Student: The target is a glutaredoxin-like protein from an unclassified Coemansia: MVAKRGAQRLMLTMFTHNRCQLCVHAKEALEHVRQQIPFDIKEVDIRKPGNEAWFEEYKHDVPVIHVNDEFLLWHRVDVAETVAKLQKIQESGSGQQSSAGPGDTRE

The starting nanobody, numbered sequentially along its chain, is: QVQLQESGGGLVQAGGSLRLSCAVSGITSDIPATYWYRQAPGKQRELVAIIFRRGLTTYADSAKGRFTISRDNTKNTVYLQMDNLKPEDTAVYYCNAVDRRGEYWGQGTQVTVSS

Computed backbone of the complex, before any changes:
């Protein structure tokens, strides 16, 4: 069976707010990423009621992107770098870049 | 550069508790999150808990209600308090951080829970 894009679903969350010009640029870059690796994405407006914990965490750092609820990147999205990170996550089955622990230094 | 070193592992009976420490040194101001992972023999490494830079915490389902991640900024140390330990918690526990320059792992600390 050939591995399909849906075999290991990538779910991104983008933390944003309405006056975030970097967020606009990040969304544009993410569309280019999506052309190379499929993912689902939702936006969280950190200033909406109910998001107070994320507001306190990220109010100075938007845009922030998580994948499968783990931190992926913030501020700016480099398309090639982001594709590489997501591919590695999809291969490992975790939401983190899964380079191995200290005893596993393979490149 | 960031360096991480875990400590506090050991042998404990089921139902017992341990506190793991992750000493964090180097330039830490731009680290978005610090993680605890664990890996049992023959299994994939799995996330246990996250503490974000400003103190928000999240937990894997297996850890909720039993484990608590915390940080002491004066000591630059992240902790994992593990209560009501079960044999299935037996693993090497790793702390991990990622910044834009790279990914940093500690050496790991063995936790063994006997029945």
């Amino acid at each position: 069976m050939v591995a399909k894009r849906g075999a290991q679903r990538l779910m991104l969350t983008m933390f944003t707010h309405n006056r975030c010009q970097l967020c606009v640029h990040a969304k544009e870059a993410l569309e280019h990423v999506r052309q190379q690796i499929p993912f689902d994405i939702k936006e969280v407006d950190i200033r909406k009621p109910g998001n107070e914990a994320w507001f306190e965490e990220y109010k100075h750092d938007v845009p922030v992107i998580h994948v499968n609820d783990e931190f992926l990147l913030w501020h700016r999205v480099d398309v090639a770098e982001t594709v590489a990170k997501l591919q590695k996550i999809q291969e490992s089955g975790s939401g983190q870049q899964s380079s191995a622990g200290p005893g596993d230094t393979r490149e | 550069q960031v360096q991480l070193q875990e400590s506090g592992g050991g042998l404990v009976q089921a139902g017992g508790s341990l506190r793991l420490s992750c000493a964090v040194s180097g330039i830490t101001s731009d680290i978005p999150a610090t993680y605890w992972y664990r890996q049992a023999p023959g299994k994939q490494r799995e996330l246990v808990a996250i503490i974000f830079r400003r103190g928000l915490t999240t937990y894997a389902d297996s850890a909720k209600g039993r484990f608590t991640i915390s940080r002491d900024n004066t000591k630059n140390t992240v902790y994992l308090q593990m209560d009501n330990l079960k044999p299935e918690d037996t693993a090497v526990y790793y702390c991990n951080a990622v910044d834009r320059r790279g990914e940093y792992w500690g050496q790991g600390t063995q936790v063994t829970v006997s029945s």

Tutor: All structures and outcomes here come from a prediction model, and real binding may differ.

Student: The first swap is R54H, in the binder's CDR2. R54 lies against target E57 and hydrogen-bonds to it through its own backbone. Is predicted binding better or worse?

Tutor: Far worse, so the starting design remains our reference. The variant has no reliable pose. Histidine is shorter and mostly uncharged, which may suit this acidic spot poorly.

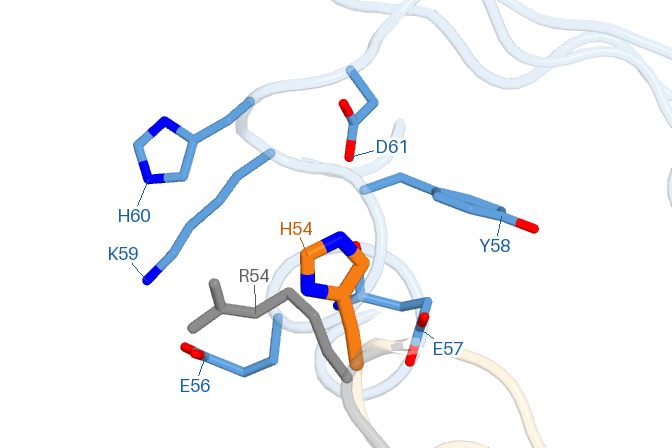
R54H is overlaid on the reference pose near target E57 and D61, with the old side chain gray, the new one orange and target residues blue. These views use one predicted model apiece and draw its polar contacts as dashes; the text goes by what most predictions agree on, which may be fewer bonds.

Student: Binder F52, also in CDR2, rests against target W54, E57 and H66. Is F52I expected to be deleterious?

Tutor: Yes, severely, and the model cannot place the binder with confidence. Isoleucine is still hydrophobic, but probably cannot replace a flat ring against tryptophan and histidine.

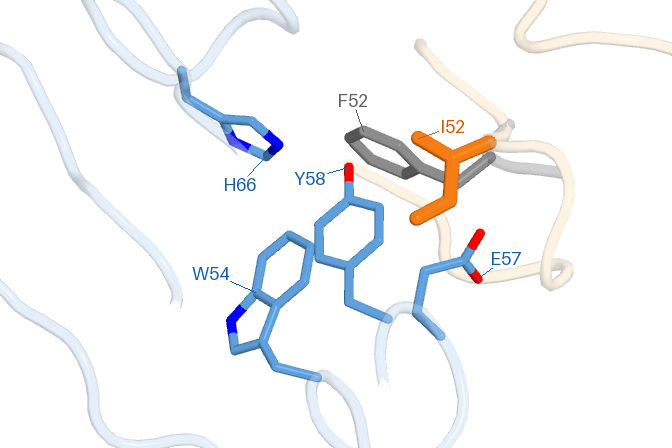
F52I is overlaid on the reference pose beside target W54, E57 and H66.

Student: Binder P32 in CDR1 contacts target F71 and W74, while I50 in CDR2 only grazes target D69. Quick check on P32G+I50L: predicted gain, loss or wash?

Tutor: A large loss, with no dependable pose. Glycine leaves no side chain for those rings and may loosen the loop, but I50L could share the blame.

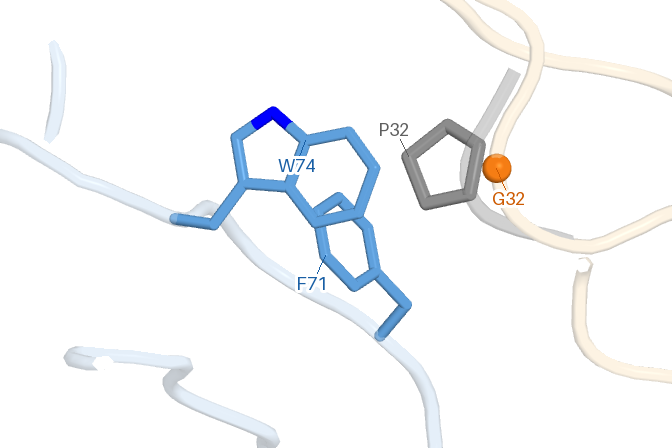
P32G is overlaid on the reference pose beside target F71 and W74.

Student: Binder L56 in CDR2 covers target A53, W54 and E57, and its backbone bonds to E57. If I only keep predicted improvements, does L56G qualify?

Tutor: It doesn't; modelled binding drops sharply and the pose becomes uncertain. Removing leucine probably strips a hydrophobic cover from this target helix.

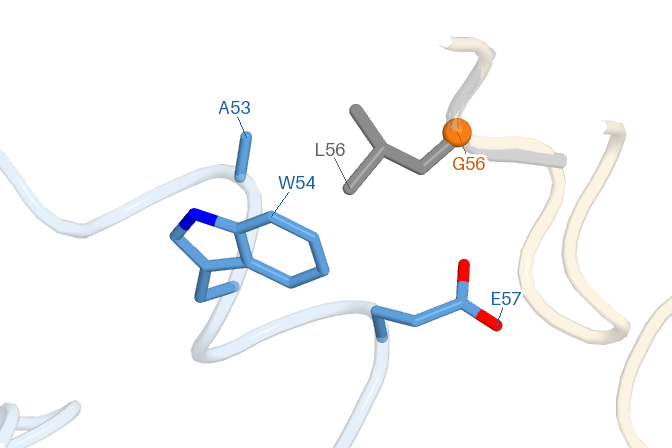
L56G is overlaid on the reference pose beside target A53, W54 and E57.

Student: Binder R54 and L56 both touch target E57. Does R54T+L56K sacrifice predicted strength?

Tutor: Yes, a great deal, and no convincing pose emerges. Moving the positive charge along the loop apparently cannot make up for losing arginine and leucine, though their separate costs are unknown.

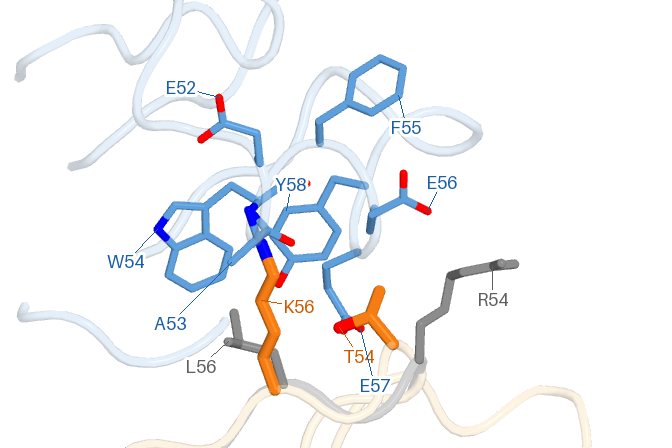
R54T+L56K is overlaid on the reference pose near target A53, W54 and E57.

Student: Next is F52V+G55R. Binder F52 sits against target W54, E57 and H66, and G55's backbone bonds to E57. Is this bad news in the model?

Tutor: Yes, binding is predicted to suffer badly, again without a trustworthy pose. Valine removes the ring, and arginine may crowd a turn suited to glycine. Either could be enough.

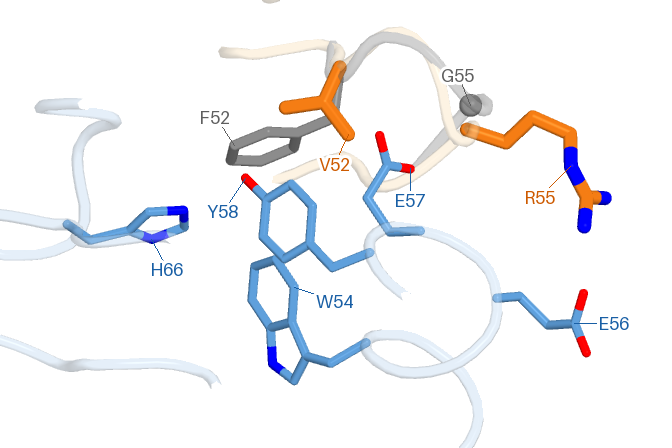
F52V+G55R is overlaid on the reference pose near target W54, E57 and H66.

Student: In the binder's CDR3, R101 has no stable target contact and E103 leans on target Q97. Is predicted binding better or worse after R101Y+E103S?

Tutor: Better, and this becomes the reference. Y101 makes no lasting contact either, and S103 just brushes target Q97, S98 and S99. These contacts don't explain the gain, and neither swap can be credited alone.

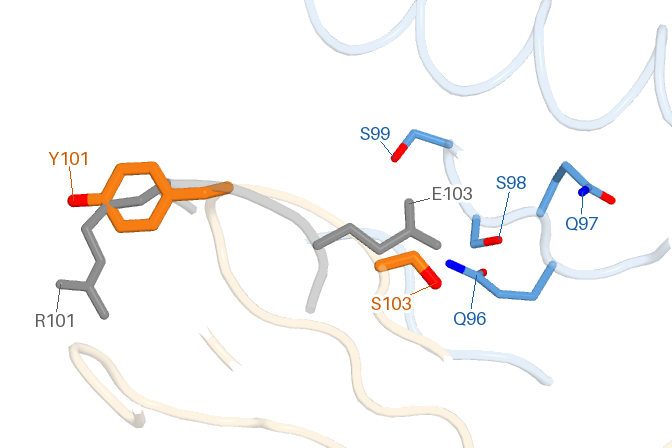
R101Y+E103S is shown near target Q97, S98 and S99.

Student: Binder R53 forms a salt bridge with target D61 and touches W74; both it and R54 bond to target E57 through their backbones. Is R53Y+R54H expected to be deleterious?

Tutor: Yes, strongly, leaving no reliable pose. The loop loses both positive charges facing an acidic patch. R54H was already costly alone, so this says little about R53Y.

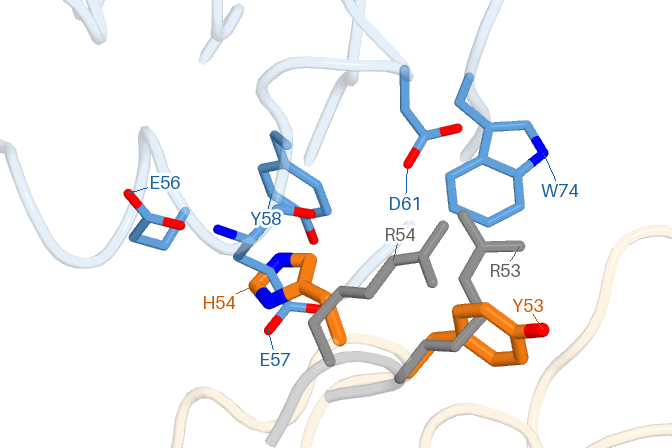
R53Y+R54H is overlaid on the reference pose near target E57, D61 and W74.

Student: Now F52Y+T57I. Binder F52 contacts target W54, E57 and H66, while T57, also in CDR2, has no steady partner. Predicted gain, loss or wash?

Tutor: A gain, so both swaps carry forward. Y52 keeps the same partners, and I57 has no consistent contact here. The pose shifts, binder R54 gains a salt bridge with target D61, and binder R100's backbone bonds to target K85. Keeping a ring may let the binder settle more favorably, but the swaps' contributions cannot be separated.

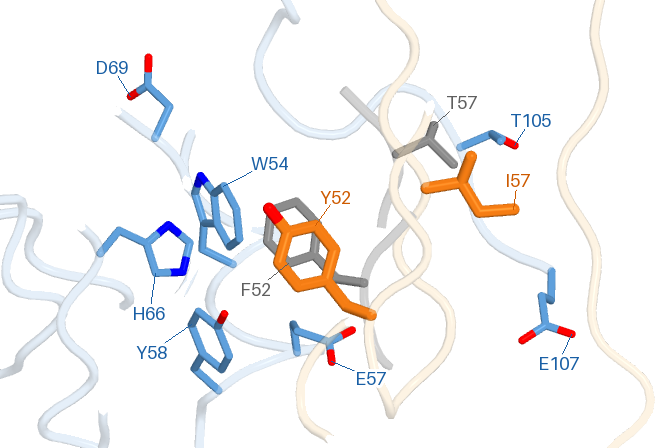
F52Y+T57I is shown with target W54, E57, H66, T105 and E107.

Student: Binder P32 nestles against target F71 and W74. Does P32Q qualify as a predicted improvement?

Tutor: It doesn't; expected binding falls steeply. Q32 keeps F71 but loses W74, as does binder D30. A new bond from binder R54 to target E57's backbone doesn't compensate. Glutamine is probably too long and polar for this aromatic patch.

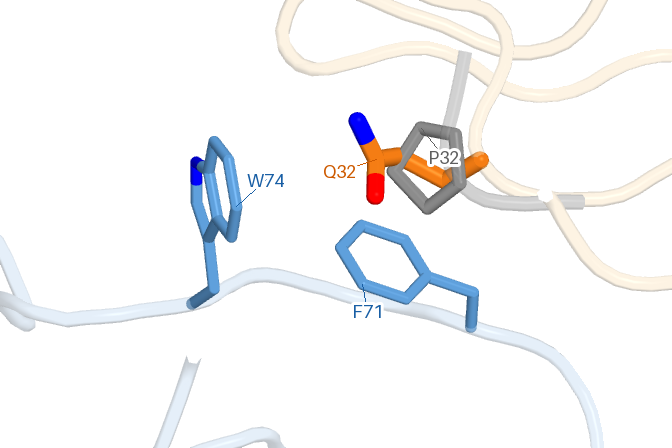
P32Q is shown beside target F71 and W74.

Student: Binder I51 in CDR2 has no regular contact with the target. Does I51Y sacrifice predicted strength?

Tutor: Yes, it does. Y51 finds no steady partner, and the pose shifts. This position usually faces into the nanobody, so a bulky ring may disturb the support beneath CDR2.

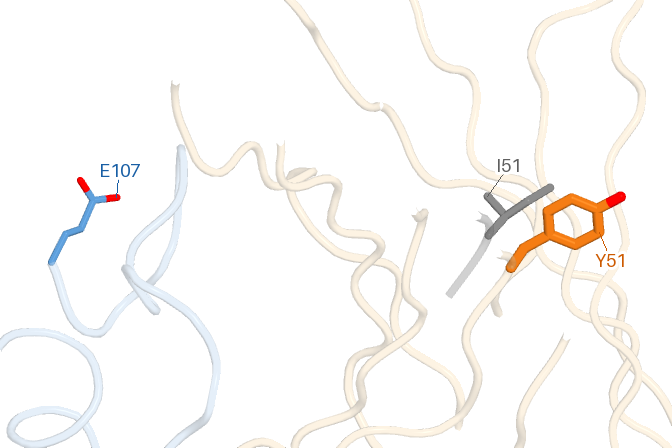
I51Y is shown near target E107.

Student: Binder D30 in CDR1 touches target W74. Is D30E bad news for modelled binding?

Tutor: No, it's neutral news, and the reference keeps D30. E30 still reaches W74, suggesting that either acid fits. Binder R100 gains a salt bridge with target E81, without evident benefit.

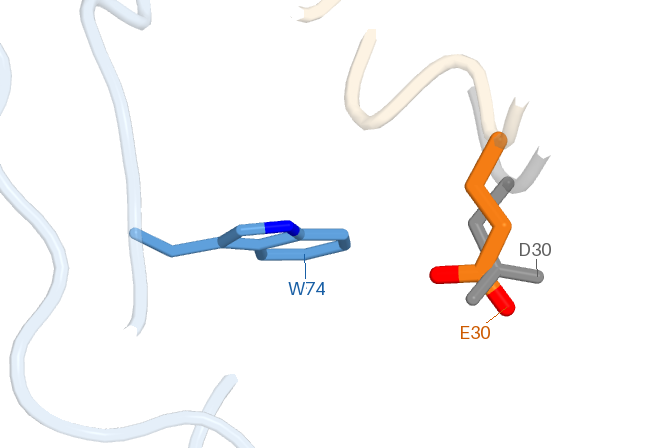
D30E is shown beside target W74.

Student: Binder V98 in CDR3 lies against target F71. Would predicted binding be better or worse after V98K?

Tutor: Better, giving a new reference. K98 keeps F71, extends along target E70 and forms a salt bridge with it. Lysine's hydrocarbon stem and charged tip plausibly suit a ring beside an acid. Elsewhere, binder L56 picks up target R106, and binder D30 loses target W74.

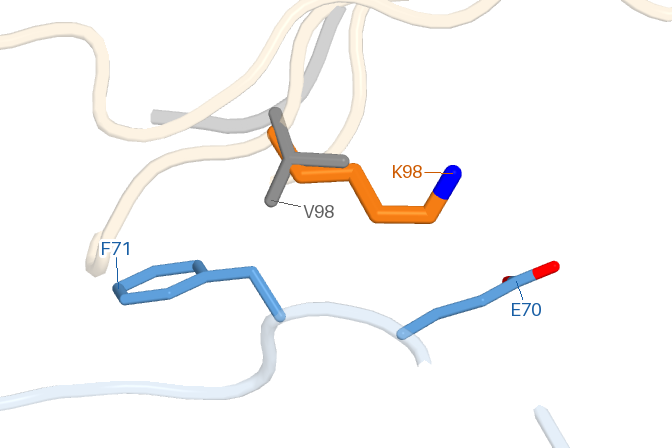
V98K is shown beside target E70 and F71.

Student: Back to binder P32, against target F71 and W74. Is P32A expected to be deleterious?

Tutor: No, it is predicted to be advantageous, and joins the reference. A32 keeps both rings, while binder D30 regains W74 and binder R53 loses it. A compact nonpolar side chain seems to fit here: alanine retains a methyl group that glycine lacks, without glutamine's bulk.

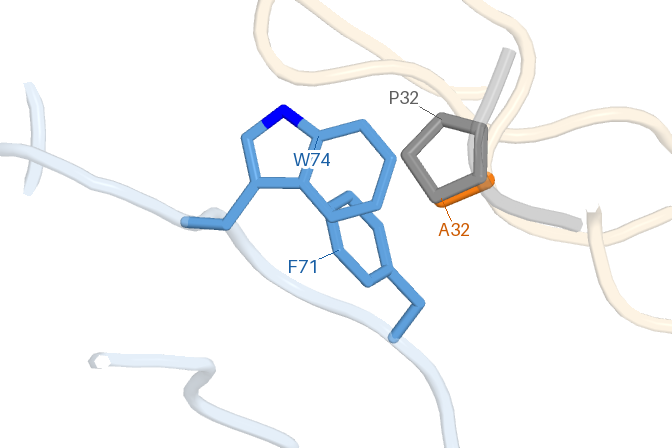
P32A is shown beside target F71 and W74.

Student: Binder K98 contacts target F71 and pairs with E70. For K98V, is the prediction a gain, loss or wash?

Tutor: A loss, so lysine stays. Valine keeps F71 but cannot reach E70. This reversal supports the idea that engaging E70 is what lysine adds.

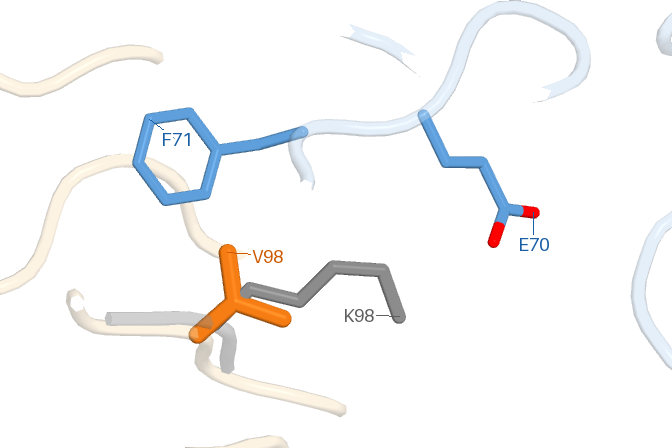
K98V is shown beside target E70 and F71.

Student: Binder Y59 in CDR2 bonds through its backbone to target D104. Does Y59F qualify as a predicted improvement?

Tutor: It doesn't; modelled binding is flat, and Y59 stays. F59 has no persistent target contact, so neither that bond nor the hydroxyl appears important.

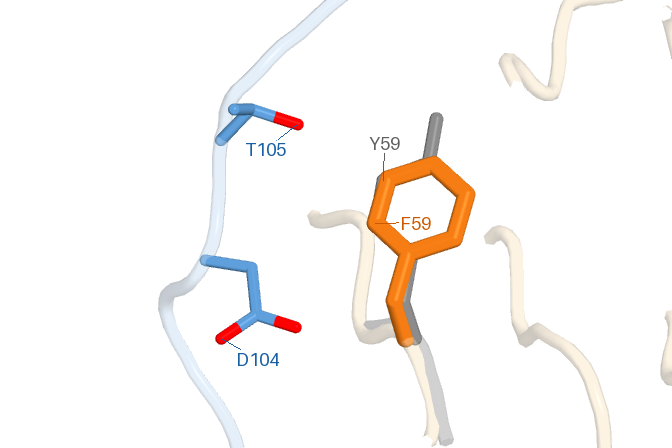
Y59F is shown near target D104 and T105.

Student: Binder Y52 rests on target W54, E57 and H66, and its CDR2 neighbor T58 on target A100. Does Y52S+T58E sacrifice predicted strength?

Tutor: Yes, heavily. S52 touches and hydrogen-bonds to E57 but loses W54 and H66, while E58 only skims W54. As the pose shifts, binder L56 stops packing against E57, and binder R53 replaces D30 on target W74. Losing the ring fits the earlier results at 52, though the added acid may also hurt.

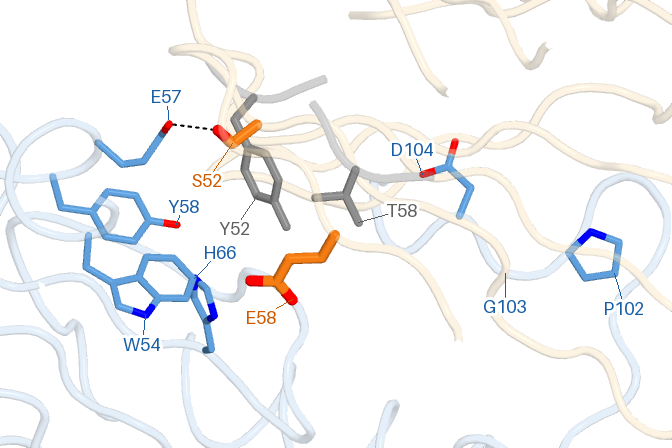
Y52S+T58E is shown near target W54, E57 and H66.

Student: Binder R54 now lies along target E57, bonds to E57 and R106 through its backbone, and pairs with D61. Is R54S bad news in the model?

Tutor: Yes, predicted binding suffers greatly. S54 holds on to E57 and adds a hydrogen bond, but loses D61 and R106. Binder L56 lets go of E57, and binder R53 and R100 take D30's place on target W74. As with histidine and threonine, arginine's reach and charge are probably what is missed.

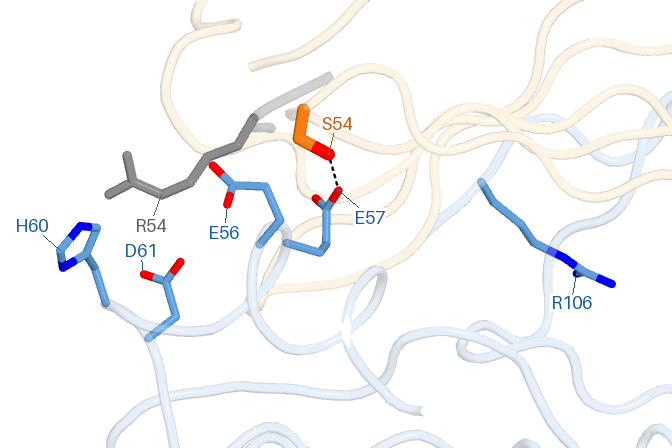
R54S is shown near target E57, D61 and R106.

Student: Binder Y59 still has its backbone bond to target D104. Is predicted binding better or worse after Y59N?

Tutor: Neither; it should be similar, and the reference is unchanged. The pose shifts and N59 has no stable target contact, suggesting that even the ring is dispensable here.

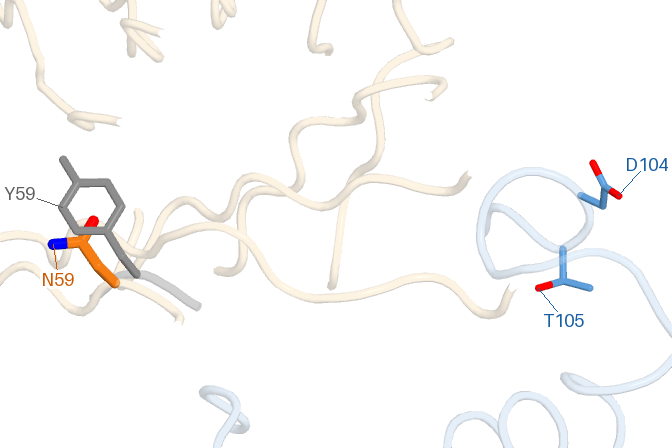
Y59N is shown near target D104 and T105.

Student: Which design comes out best overall?

Tutor: The one carrying P32A+F52Y+T57I+V98K+R101Y+E103S. It is predicted to bind far better than the start, with a confidently modelled interface. Its sequence is: QVQLQESGGGLVQAGGSLRLSCAVSGITSDIAATYWYRQAPGKQRELVAIIYRRGLITYADSAKGRFTISRDNTKNTVYLQMDNLKPEDTAVYYCNAKDRYGSYWGQGTQVTVSS

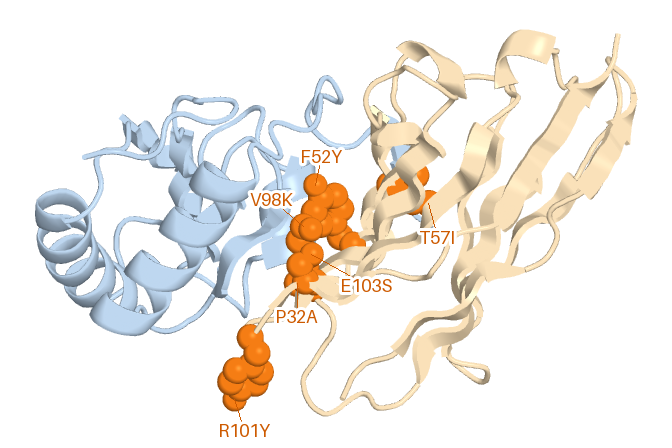
The whole final complex shows the target in pale blue, the binder in pale orange and the side chains that differ from the start as orange spheres.

Student: So what does this target want from a binder?

Tutor: The predictions favor a CDR2 fitted closely around target E57, which takes hydrogen bonds from the backbone of binder residues 53 to 56. They favor an aromatic ring at binder 52 against target W54 and H66, arginine at 54 reaching target D61, and leucine at 56 covering target W54.

On the neighboring strands, they favor alanine at binder 32 against target F71 and W74, and lysine at 98 spanning target F71 and E70. Binder Y35 and Y37 also engage E70, but are untested. The final model adds contacts from binder I57 and nearby residues to target D104, T105 and E107, though their value is uncertain.

Binder 30 tolerates either acid, and 59 tolerates phenylalanine or asparagine. The predictions argue against removing the ring at 52, shortening or neutralizing 54, stripping the side chain from 56, and putting glutamine at 32 or tyrosine at 51.